# Nanobody substitutions against an ANTAR domain-containing protein from Caballeronia

Target sequence: MTTNEHELLQGSSTDHRIADCHRMIEAQSERLAKAIFSGADPTQARVVLYCLKGSLSALEASKAAIALDVRASIHQSLFGTPNKSKTK

Starting nanobody, numbered sequentially: QVQLVESGGGLVQAGGSLRLSCAASGRISSSDPMGWFRQAPGKEREFVAVVNGGDGSTDYAHSVKGRFTISRDNAKNTVYLQMNSLKPEDTAVYYCAVRKTDRGGKRTTYWGQGTQVTVSS

A model of the two together, with the target as the first chain:
Amino acid sequence: MTTNEHELLQGSSTDHRIADCHRMIEAQSERLAKAIFSGADPTQARVVLYCLKGSLSALEASKAAIALDVRASIHQSLFGTPNKSKTK
Amino acid sequence: QVQLVESGGGLVQAGGSLRLSCAASGRISSSDPMGWFRQAPGKEREFVAVVNGGDGSTDYAHSVKGRFTISRDNAKNTVYLQMNSLKPEDTAVYYCAVRKTDRGGKRTTYWGQGTQVTVSS
Repeated sequence: MTTNEHELLQGSSTDHRIADCHRMIEAQSERLAKAIFSGADPTQARVVLYCLKGSLSALEASKAAIALDVRASIHQSLFGTPNKSKTK
Repeated sequence: QVQLVESGGGLVQAGGSLRLSCAASGRISSSDPMGWFRQAPGKEREFVAVVNGGDGSTDYAHSVKGRFTISRDNAKNTVYLQMNSLKPEDTAVYYCAVRKTDRGGKRTTYWGQGTQVTVSS
């Protein structure tokens, strides 16, 4: 398995985690809204939702970093040496 | 005491759009969350969208995210639901709600009477 294939497989795993996090955020948003409008205490539901949104942001940043690494790896394999200083 | 009146419902073909409005008759603070719920025949009332108090952040049910947009106009004491790409599954009575905090800190939920949305195939 080449470096590009390994990085693409990591990107696919991150996409799966992002999709899971979206599903959890949507379920938690419904739970929070129900608590608010029914008069239940929303404190814990709000904290959980905040944490899920933070996790989503971190996963999205990781996906962007993987995409940059894939572009750099493809450029390196097409145009250059392993030396970081170059545009050759 | 707050009264909520929904409007903008009706019959629309699948793929179409409608905009719901919910006007409040009493004072509503920007810190009071407002939202939309819906109920189809034979089903329980389900969450659709909320605009949160304070920061005005919004949250949506999975089934409507990307198609529906909630917004509020605090000067008019009104919340809106823009519904695009409507599907027959969106057919329901749509209810507006507000969770108002009174000066003594007591919180009360007020509900509108509902507006019918029917999406034909």

All structures and effects here come from comparing computed predictions, not from measurements.

## P33T and R99S

In the P33T/R99S variant, predicted recognition of the target is improved over the starting parent. In CDR1, Thr33 keeps proline's contact with target Ile36 and also reaches target Phe37. In CDR3, Ser99 still touches that phenylalanine but gives up arginine's packing and backbone hydrogen bond at Ile36. Binder Arg107 now engages the target's Ala40 backbone and Pro42, which may compensate. Both substitutions carry forward.

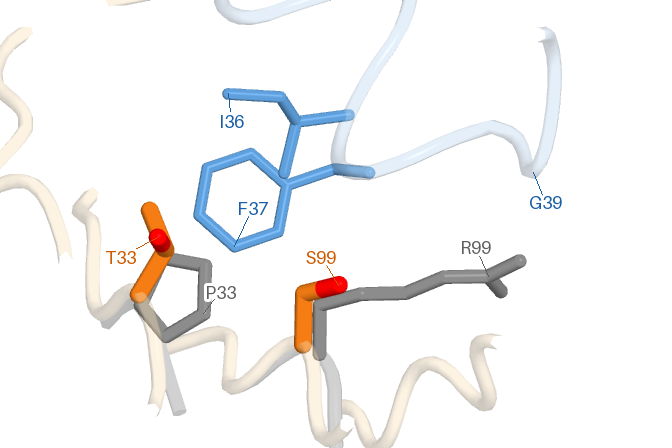
P33T and R99S near target Ile36, Phe37 and Gly39, with old side chains gray, new ones orange and target residues blue. Here and below, any dashes link polar atoms that lie close in one sampled model; a bond that most other predictions lack is treated as absent in the text.

## S99T

S99T is likely a major setback, leaving the model unable to place the binder reliably. Ser99 rests against target Phe37, where threonine's extra methyl may fit poorly. Serine stays.

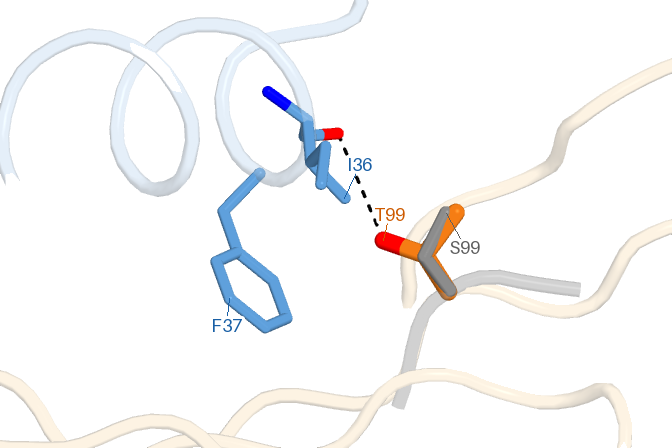
S99T beside target Ile36 and Phe37.

## T109Q

Seemingly, the T109Q variant's predicted affinity is higher than the parent's. This CDR3 residue still packs against target Phe37, but its hydrogen bond moves from that residue's backbone to Ile36's, plausibly thanks to glutamine's longer reach. In the framework, binder Phe37 and Phe47 pick up target Ala33 and Ser29 respectively, while Lys65 leaves target Glu26. This design becomes the parent.

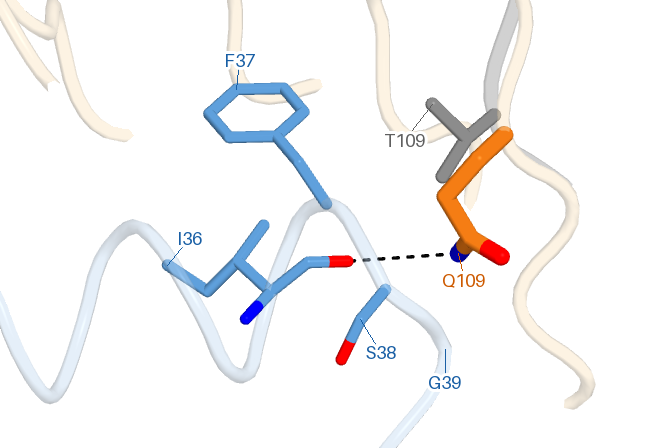
T109Q alongside target Ile36, Phe37, Ser38 and Gly39.

## N52Q and G54E

With N52Q and G54E, modelled recognition is about equal to the parent's. In CDR2, Asn52 only grazes target Ile36 and Arg46, whereas Gln52 hydrogen-bonds to the arginine. Glu54 adds a salt bridge to Arg46 and a hydrogen bond to target Tyr50, where glycine had no lasting contact. Perhaps the cost of desolvating these polar groups cancels their benefit. The pair is not kept.

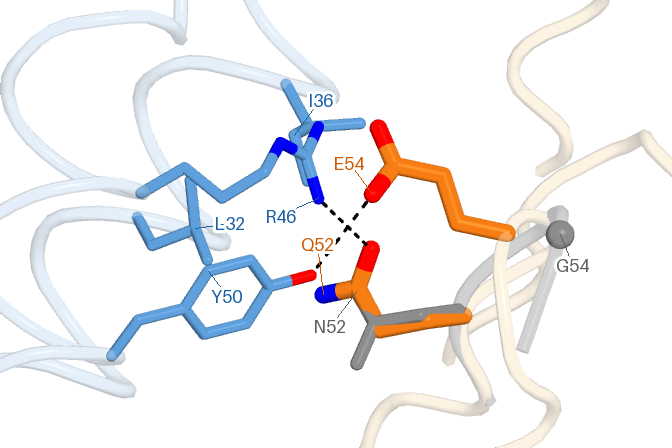
N52Q and G54E with target Leu32, Ile36, Arg46 and Tyr50.

## T33H, G35T and V98I

Together, T33H, G35T and V98I are likely a severe setback, and no dependable complex emerges. The parent's Thr33 sits against target Ile36 and Phe37, while Gly35 and Val98 skim the same ring. Enlarging them all may crowd it, so the parent stands.

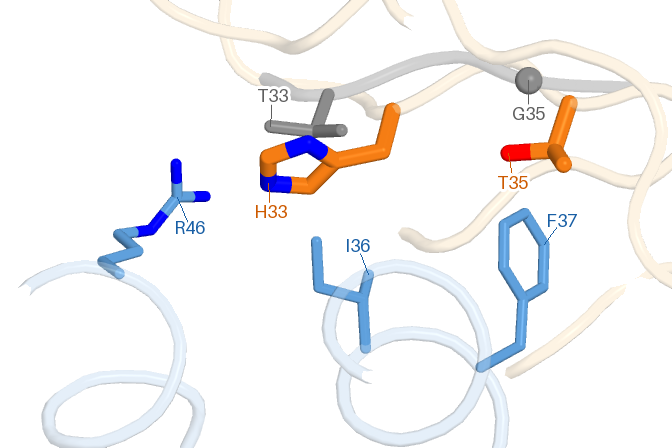
T33H and G35T near target Ile36, Phe37 and Arg46.

## T33V and S99R

The T33V/S99R variant's computed affinity appears far lower than the parent's, with its placement uncertain. Valine removes a hydroxyl beside target Ile36 and Phe37, and arginine restores a long side chain there. Arg99 was accommodated in the starting design, so the trouble may be valine or arginine's changed surroundings. Neither is retained.

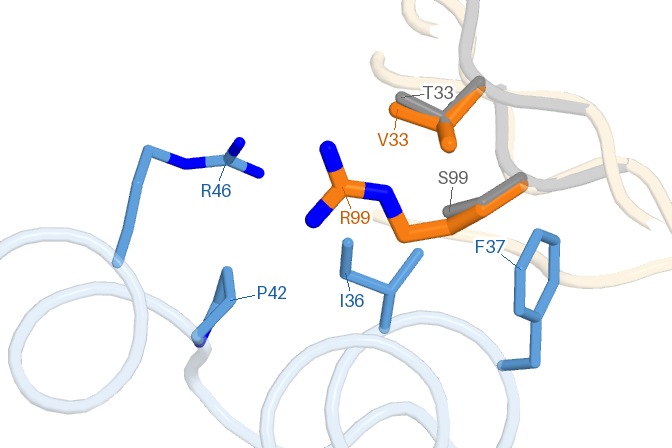
S99R and T33V laid onto the earlier pose, near target Ile36, Phe37, Pro42 and Arg46.

## D59Y and Q109M

In the D59Y/Q109M variant, predicted recognition is much poorer, and the binding mode is unresolved. Tyrosine lacks the charge that CDR2's Asp59 pairs with target Lys53, next to its hydrogen bond with target Ser29. Methionine cannot reproduce Gln109's hydrogen bond to the target backbone. Either could matter, and both are dropped.

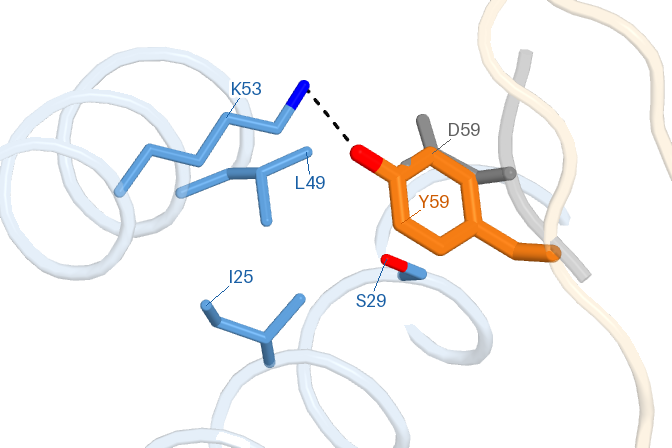
D59Y among target Ile25, Ser29, Leu49 and Lys53.

## G35A, N52Q and K106S

Combining G35A, N52Q and K106S is likely an improvement. Ala35's methyl turns a glancing contact with target Phe37 into real packing, Gln52 again hydrogen-bonds to target Arg46, and CDR3 position 106 makes no sustained contact either way. Binder Lys65 regains target Glu26, while Thr33 loses target Ile36 and Val50 loses target Phe37. Filling space beside the ring is an appealing explanation, but it is not isolated here. All three carry forward.

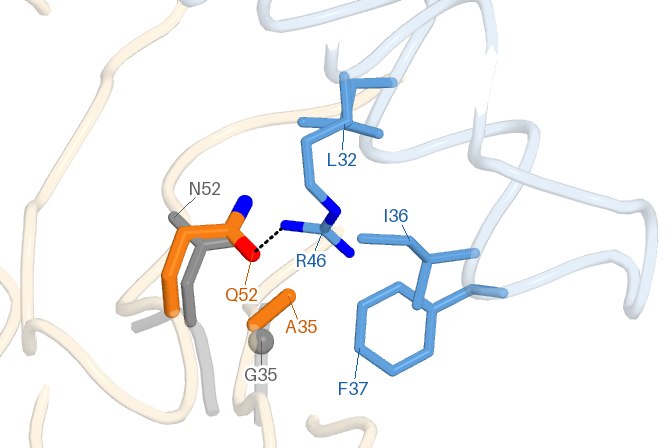
N52Q and G35A with target Leu32, Ile36, Phe37 and Arg46.

## D55N, A97V and V98R

The modelled affinity of the D55N/A97V/V98R variant seems far below the parent's, and its docking is unreliable. Asp55, which brushes target Tyr50, loses its charge. Ala97 lies against target Phe37 and Val98 just reaches it, so larger residues could disturb that fit. The parent is unchanged.

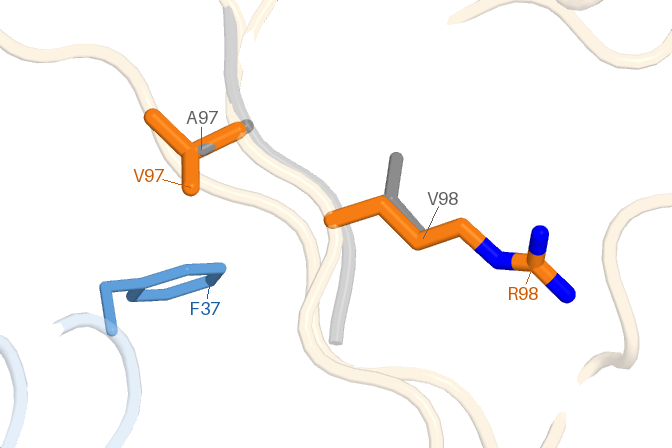
A97V and V98R overlaid on the earlier pose beside target Phe37.

## M34P and G53S

With M34P and G53S, predicted recognition improves over the parent. Neither does much directly: Pro34 drops methionine's faint contact with target Phe37, and Ser53 only skims target Arg46. However, binder Asp55 and Ser57 now hydrogen-bond to target Tyr50, with Asp55 also packing against it. Binder Thr33 loses target Phe37, and the hydrogen bonds from Gln52 to target Arg46 and Asp59 to target Ser29 disappear. Both substitutions restrict the backbone, which may settle CDR2 against Tyr50. This is the new parent.

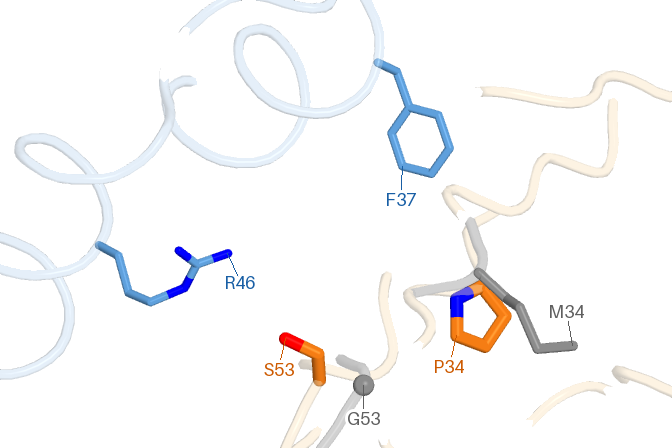
M34P and G53S with target Phe37 and Arg46.

## A35V and D55N

A35V with D55N is likely a large setback. Val35 still contacts target Phe37, but Asn55 loses aspartate's packing and hydrogen bond with target Tyr50, and binder Ser57 also lets go of that tyrosine. The neutral amide may hold CDR2 less well, or valine may shift the binder. Both are discarded.

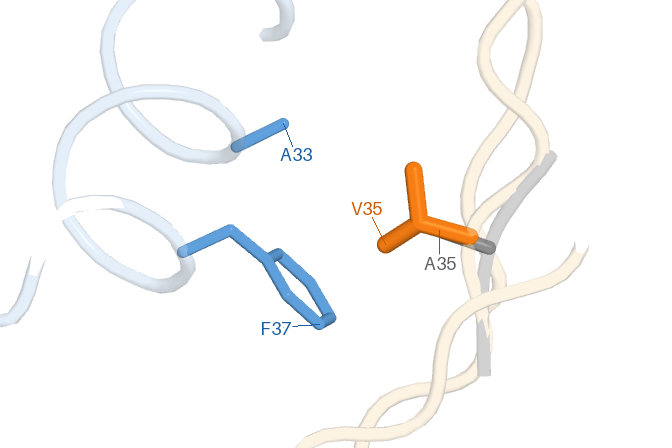
A35V next to target Ala33 and Phe37.

## Q52H, S57N and R107N

Seemingly, the Q52H/S57N/R107N variant has lower predicted affinity than the parent. His52 remains peripheral, like glutamine. Asn57 loses serine's hydrogen bonds to target Tyr50 and Lys53, and the shorter Asn107 no longer reaches target Ala40 or Pro42. Binder Asp55 also stops packing against Tyr50. These losses probably explain the drop, and the parent stays.

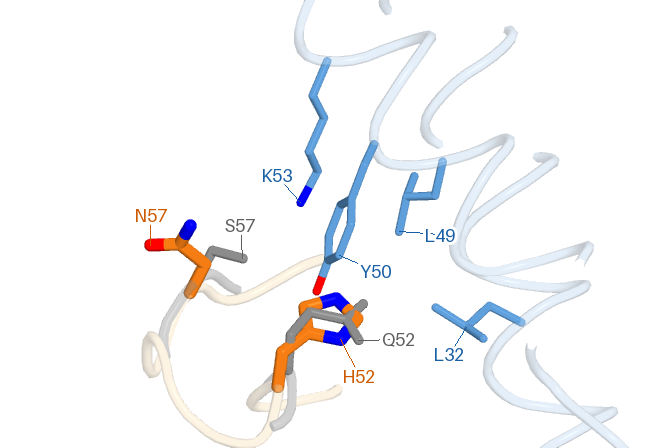
Q52H and S57N near target Leu32, Leu49, Tyr50 and Lys53.

## S99N

In the S99N variant, computed recognition is much poorer than the parent's, with no trustworthy arrangement of the complex. Like threonine, asparagine branches close to the backbone, which may be awkward beside target Phe37 where serine and the flexible starting arginine both find a place. Ser99 remains.

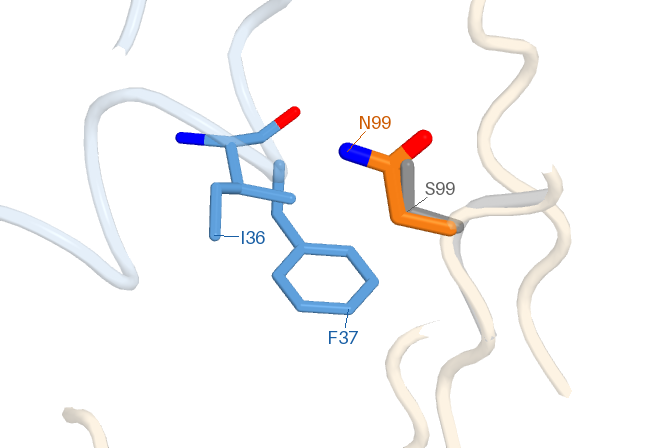
S99N superposed on the earlier pose near target Ile36 and Phe37.

## Q109K

Q109K is likely a setback. Lysine preserves packing against target Phe37 but not glutamine's hydrogen bond to the Ile36 backbone. Binder Ser57 and Arg107 also lose their bonds to target Tyr50 and Ala40, suggesting that the amide helps position the binder. Glutamine is kept.

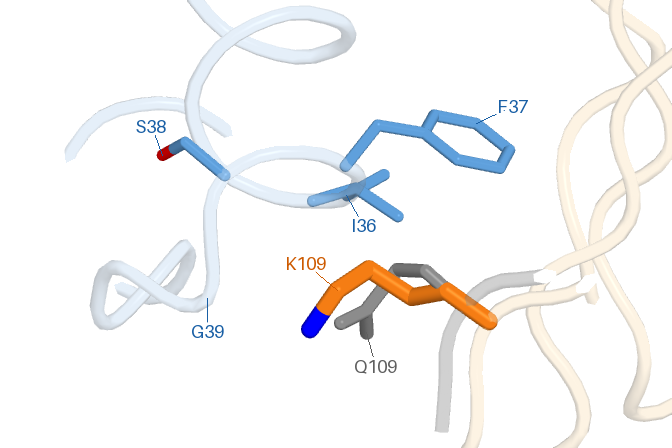
Q109K alongside target Ile36, Phe37, Ser38 and Gly39.

## S57T and A97I

The S57T/A97I variant's predicted affinity looks far lower, and the model cannot settle on a binding mode. Threonine keeps the hydroxyl that Ser57 offers target Tyr50 and Lys53, but adds a methyl. Isoleucine adds considerably more bulk where Ala97 meets target Phe37. Crowding at either site is plausible, so the parent stands.

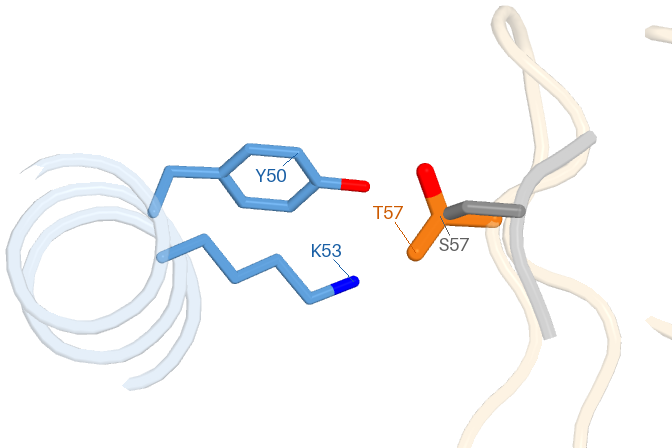
S57T laid onto the earlier pose beside target Tyr50 and Lys53.

## V98A

In the V98A variant, modelled recognition roughly equals the parent's. Valine and alanine both make only marginal contact with target Phe37, so trimming this side chain probably removes little. Val98 stays.

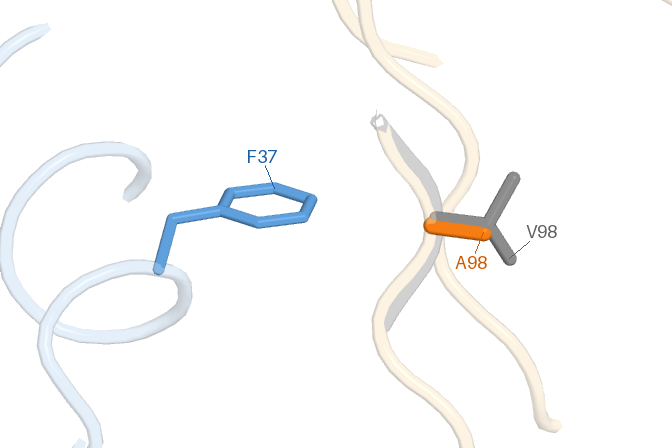
V98A near target Phe37.

## D59G

D59G is likely a setback. Glycine forfeits the salt bridge to target Lys53 and most of the contact with target Ser29. Binder Asp55 takes over Lys53 but abandons target Tyr50, while binder Phe47 loses Ser29 and Val50 gains target Ala33. The replacement salt bridge apparently fails to compensate, and Asp59 is retained.

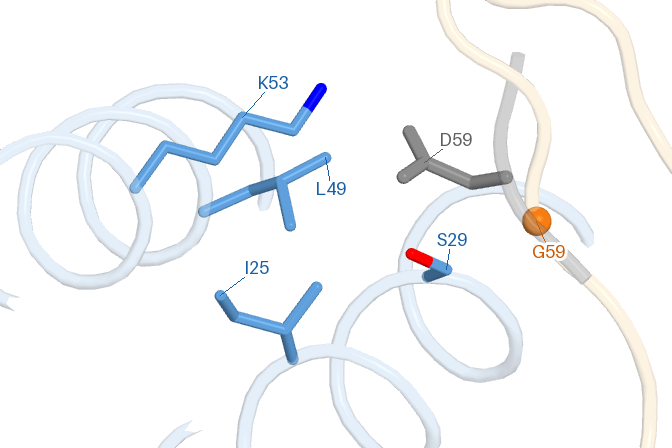
D59G among target Ile25, Ser29, Leu49 and Lys53.

## Q52R and Q109V

Seemingly, the Q52R/Q109V variant's computed affinity is far below the parent's, with no convincing placement. Gln52 lightly touches target Leu32, Leu49, Tyr50 and Lys53, so arginine could bring like charges together. Valine cannot supply Gln109's hydrogen bond to the target's Ile36 backbone. Their effects cannot be separated, and neither is kept.

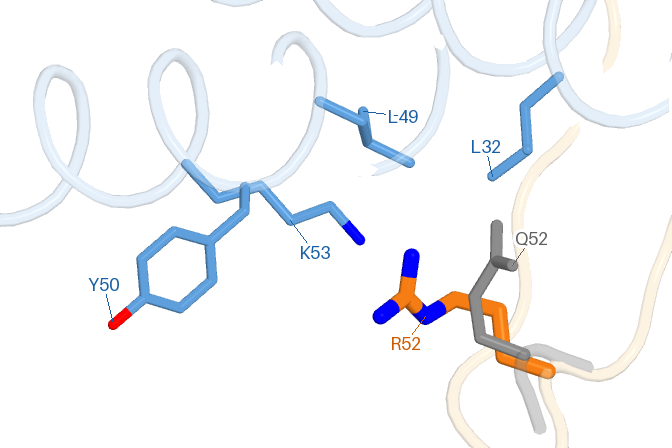
Q52R with target Leu32, Leu49, Tyr50 and Lys53.

## D59S

In the D59S variant, predicted recognition is much poorer than the parent's. Serine hydrogen-bonds to target Ser29 but cannot form a salt bridge with target Lys53. As with glycine, binder Asp55 switches from target Tyr50 to Lys53, and binder Phe47 loses Ser29. New packing by binder Val50 and Gln109 does not offset this. Asp59 stays, seemingly because its charge frees Asp55 for Tyr50. The contacts do not explain why serine fares worse than glycine.

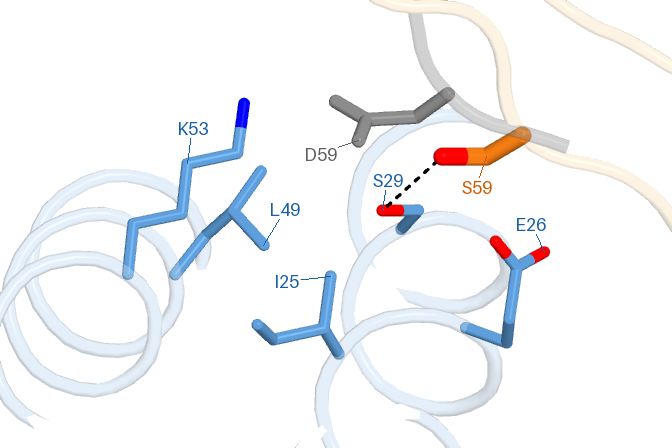
D59S among target Ile25, Glu26, Ser29, Leu49 and Lys53.

## What this target wants from a binder

The best design carries P33T, M34P, G35A, N52Q, G53S, R99S, K106S and T109Q. Its modelled interface is confident, and it is predicted to bind far better than the starting nanobody.

Final sequence: QVQLVESGGGLVQAGGSLRLSCAASGRISSSDTPAWFRQAPGKEREFVAVVQSGDGSTDYAHSVKGRFTISRDNAKNTVYLQMNSLKPEDTAVYYCAVSKTDRGGSRTQYWGQGTQVTVSS

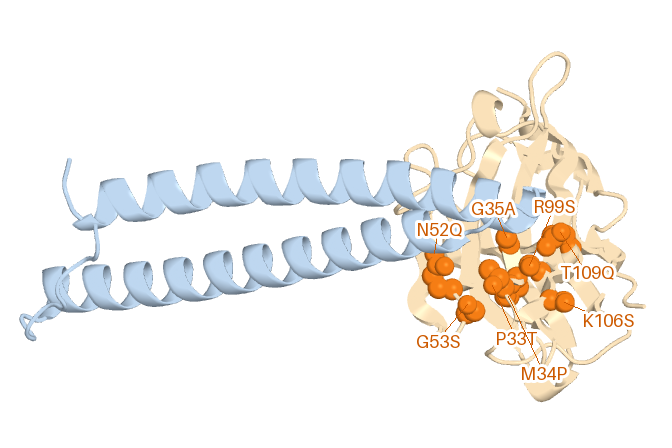
The final complex, with the target pale blue, the binder pale orange and side chains that differ from the start as orange spheres.

The predictions favor enclosing target Phe37 with small binder residues (Ala35, Ala97 and Ser99) and the framework aromatics Phe37 and Trp111. Nearby, they favor long hydrogen-bond donors: binder Gln109 for the target's Ile36 backbone and Arg107 for its Ala40 backbone.

In CDR2, they favor Asp59 opposite target Lys53, with Asp55 and the small hydroxyl of Ser57 engaging target Tyr50. Binder Phe47 covers target Ser29, Glu30 and Ala33, while His62 and Lys65 meet target Glu26, though these framework positions are never varied.

The predictions argue against threonine or asparagine at binder position 99, lysine at 109, and removing the charge at 59. Residues larger than alanine at 35 or 97 and asparagine at 55 also look risky, although they appear only in combinations. Extra polar contacts to target Arg46 bring no clear predicted gain.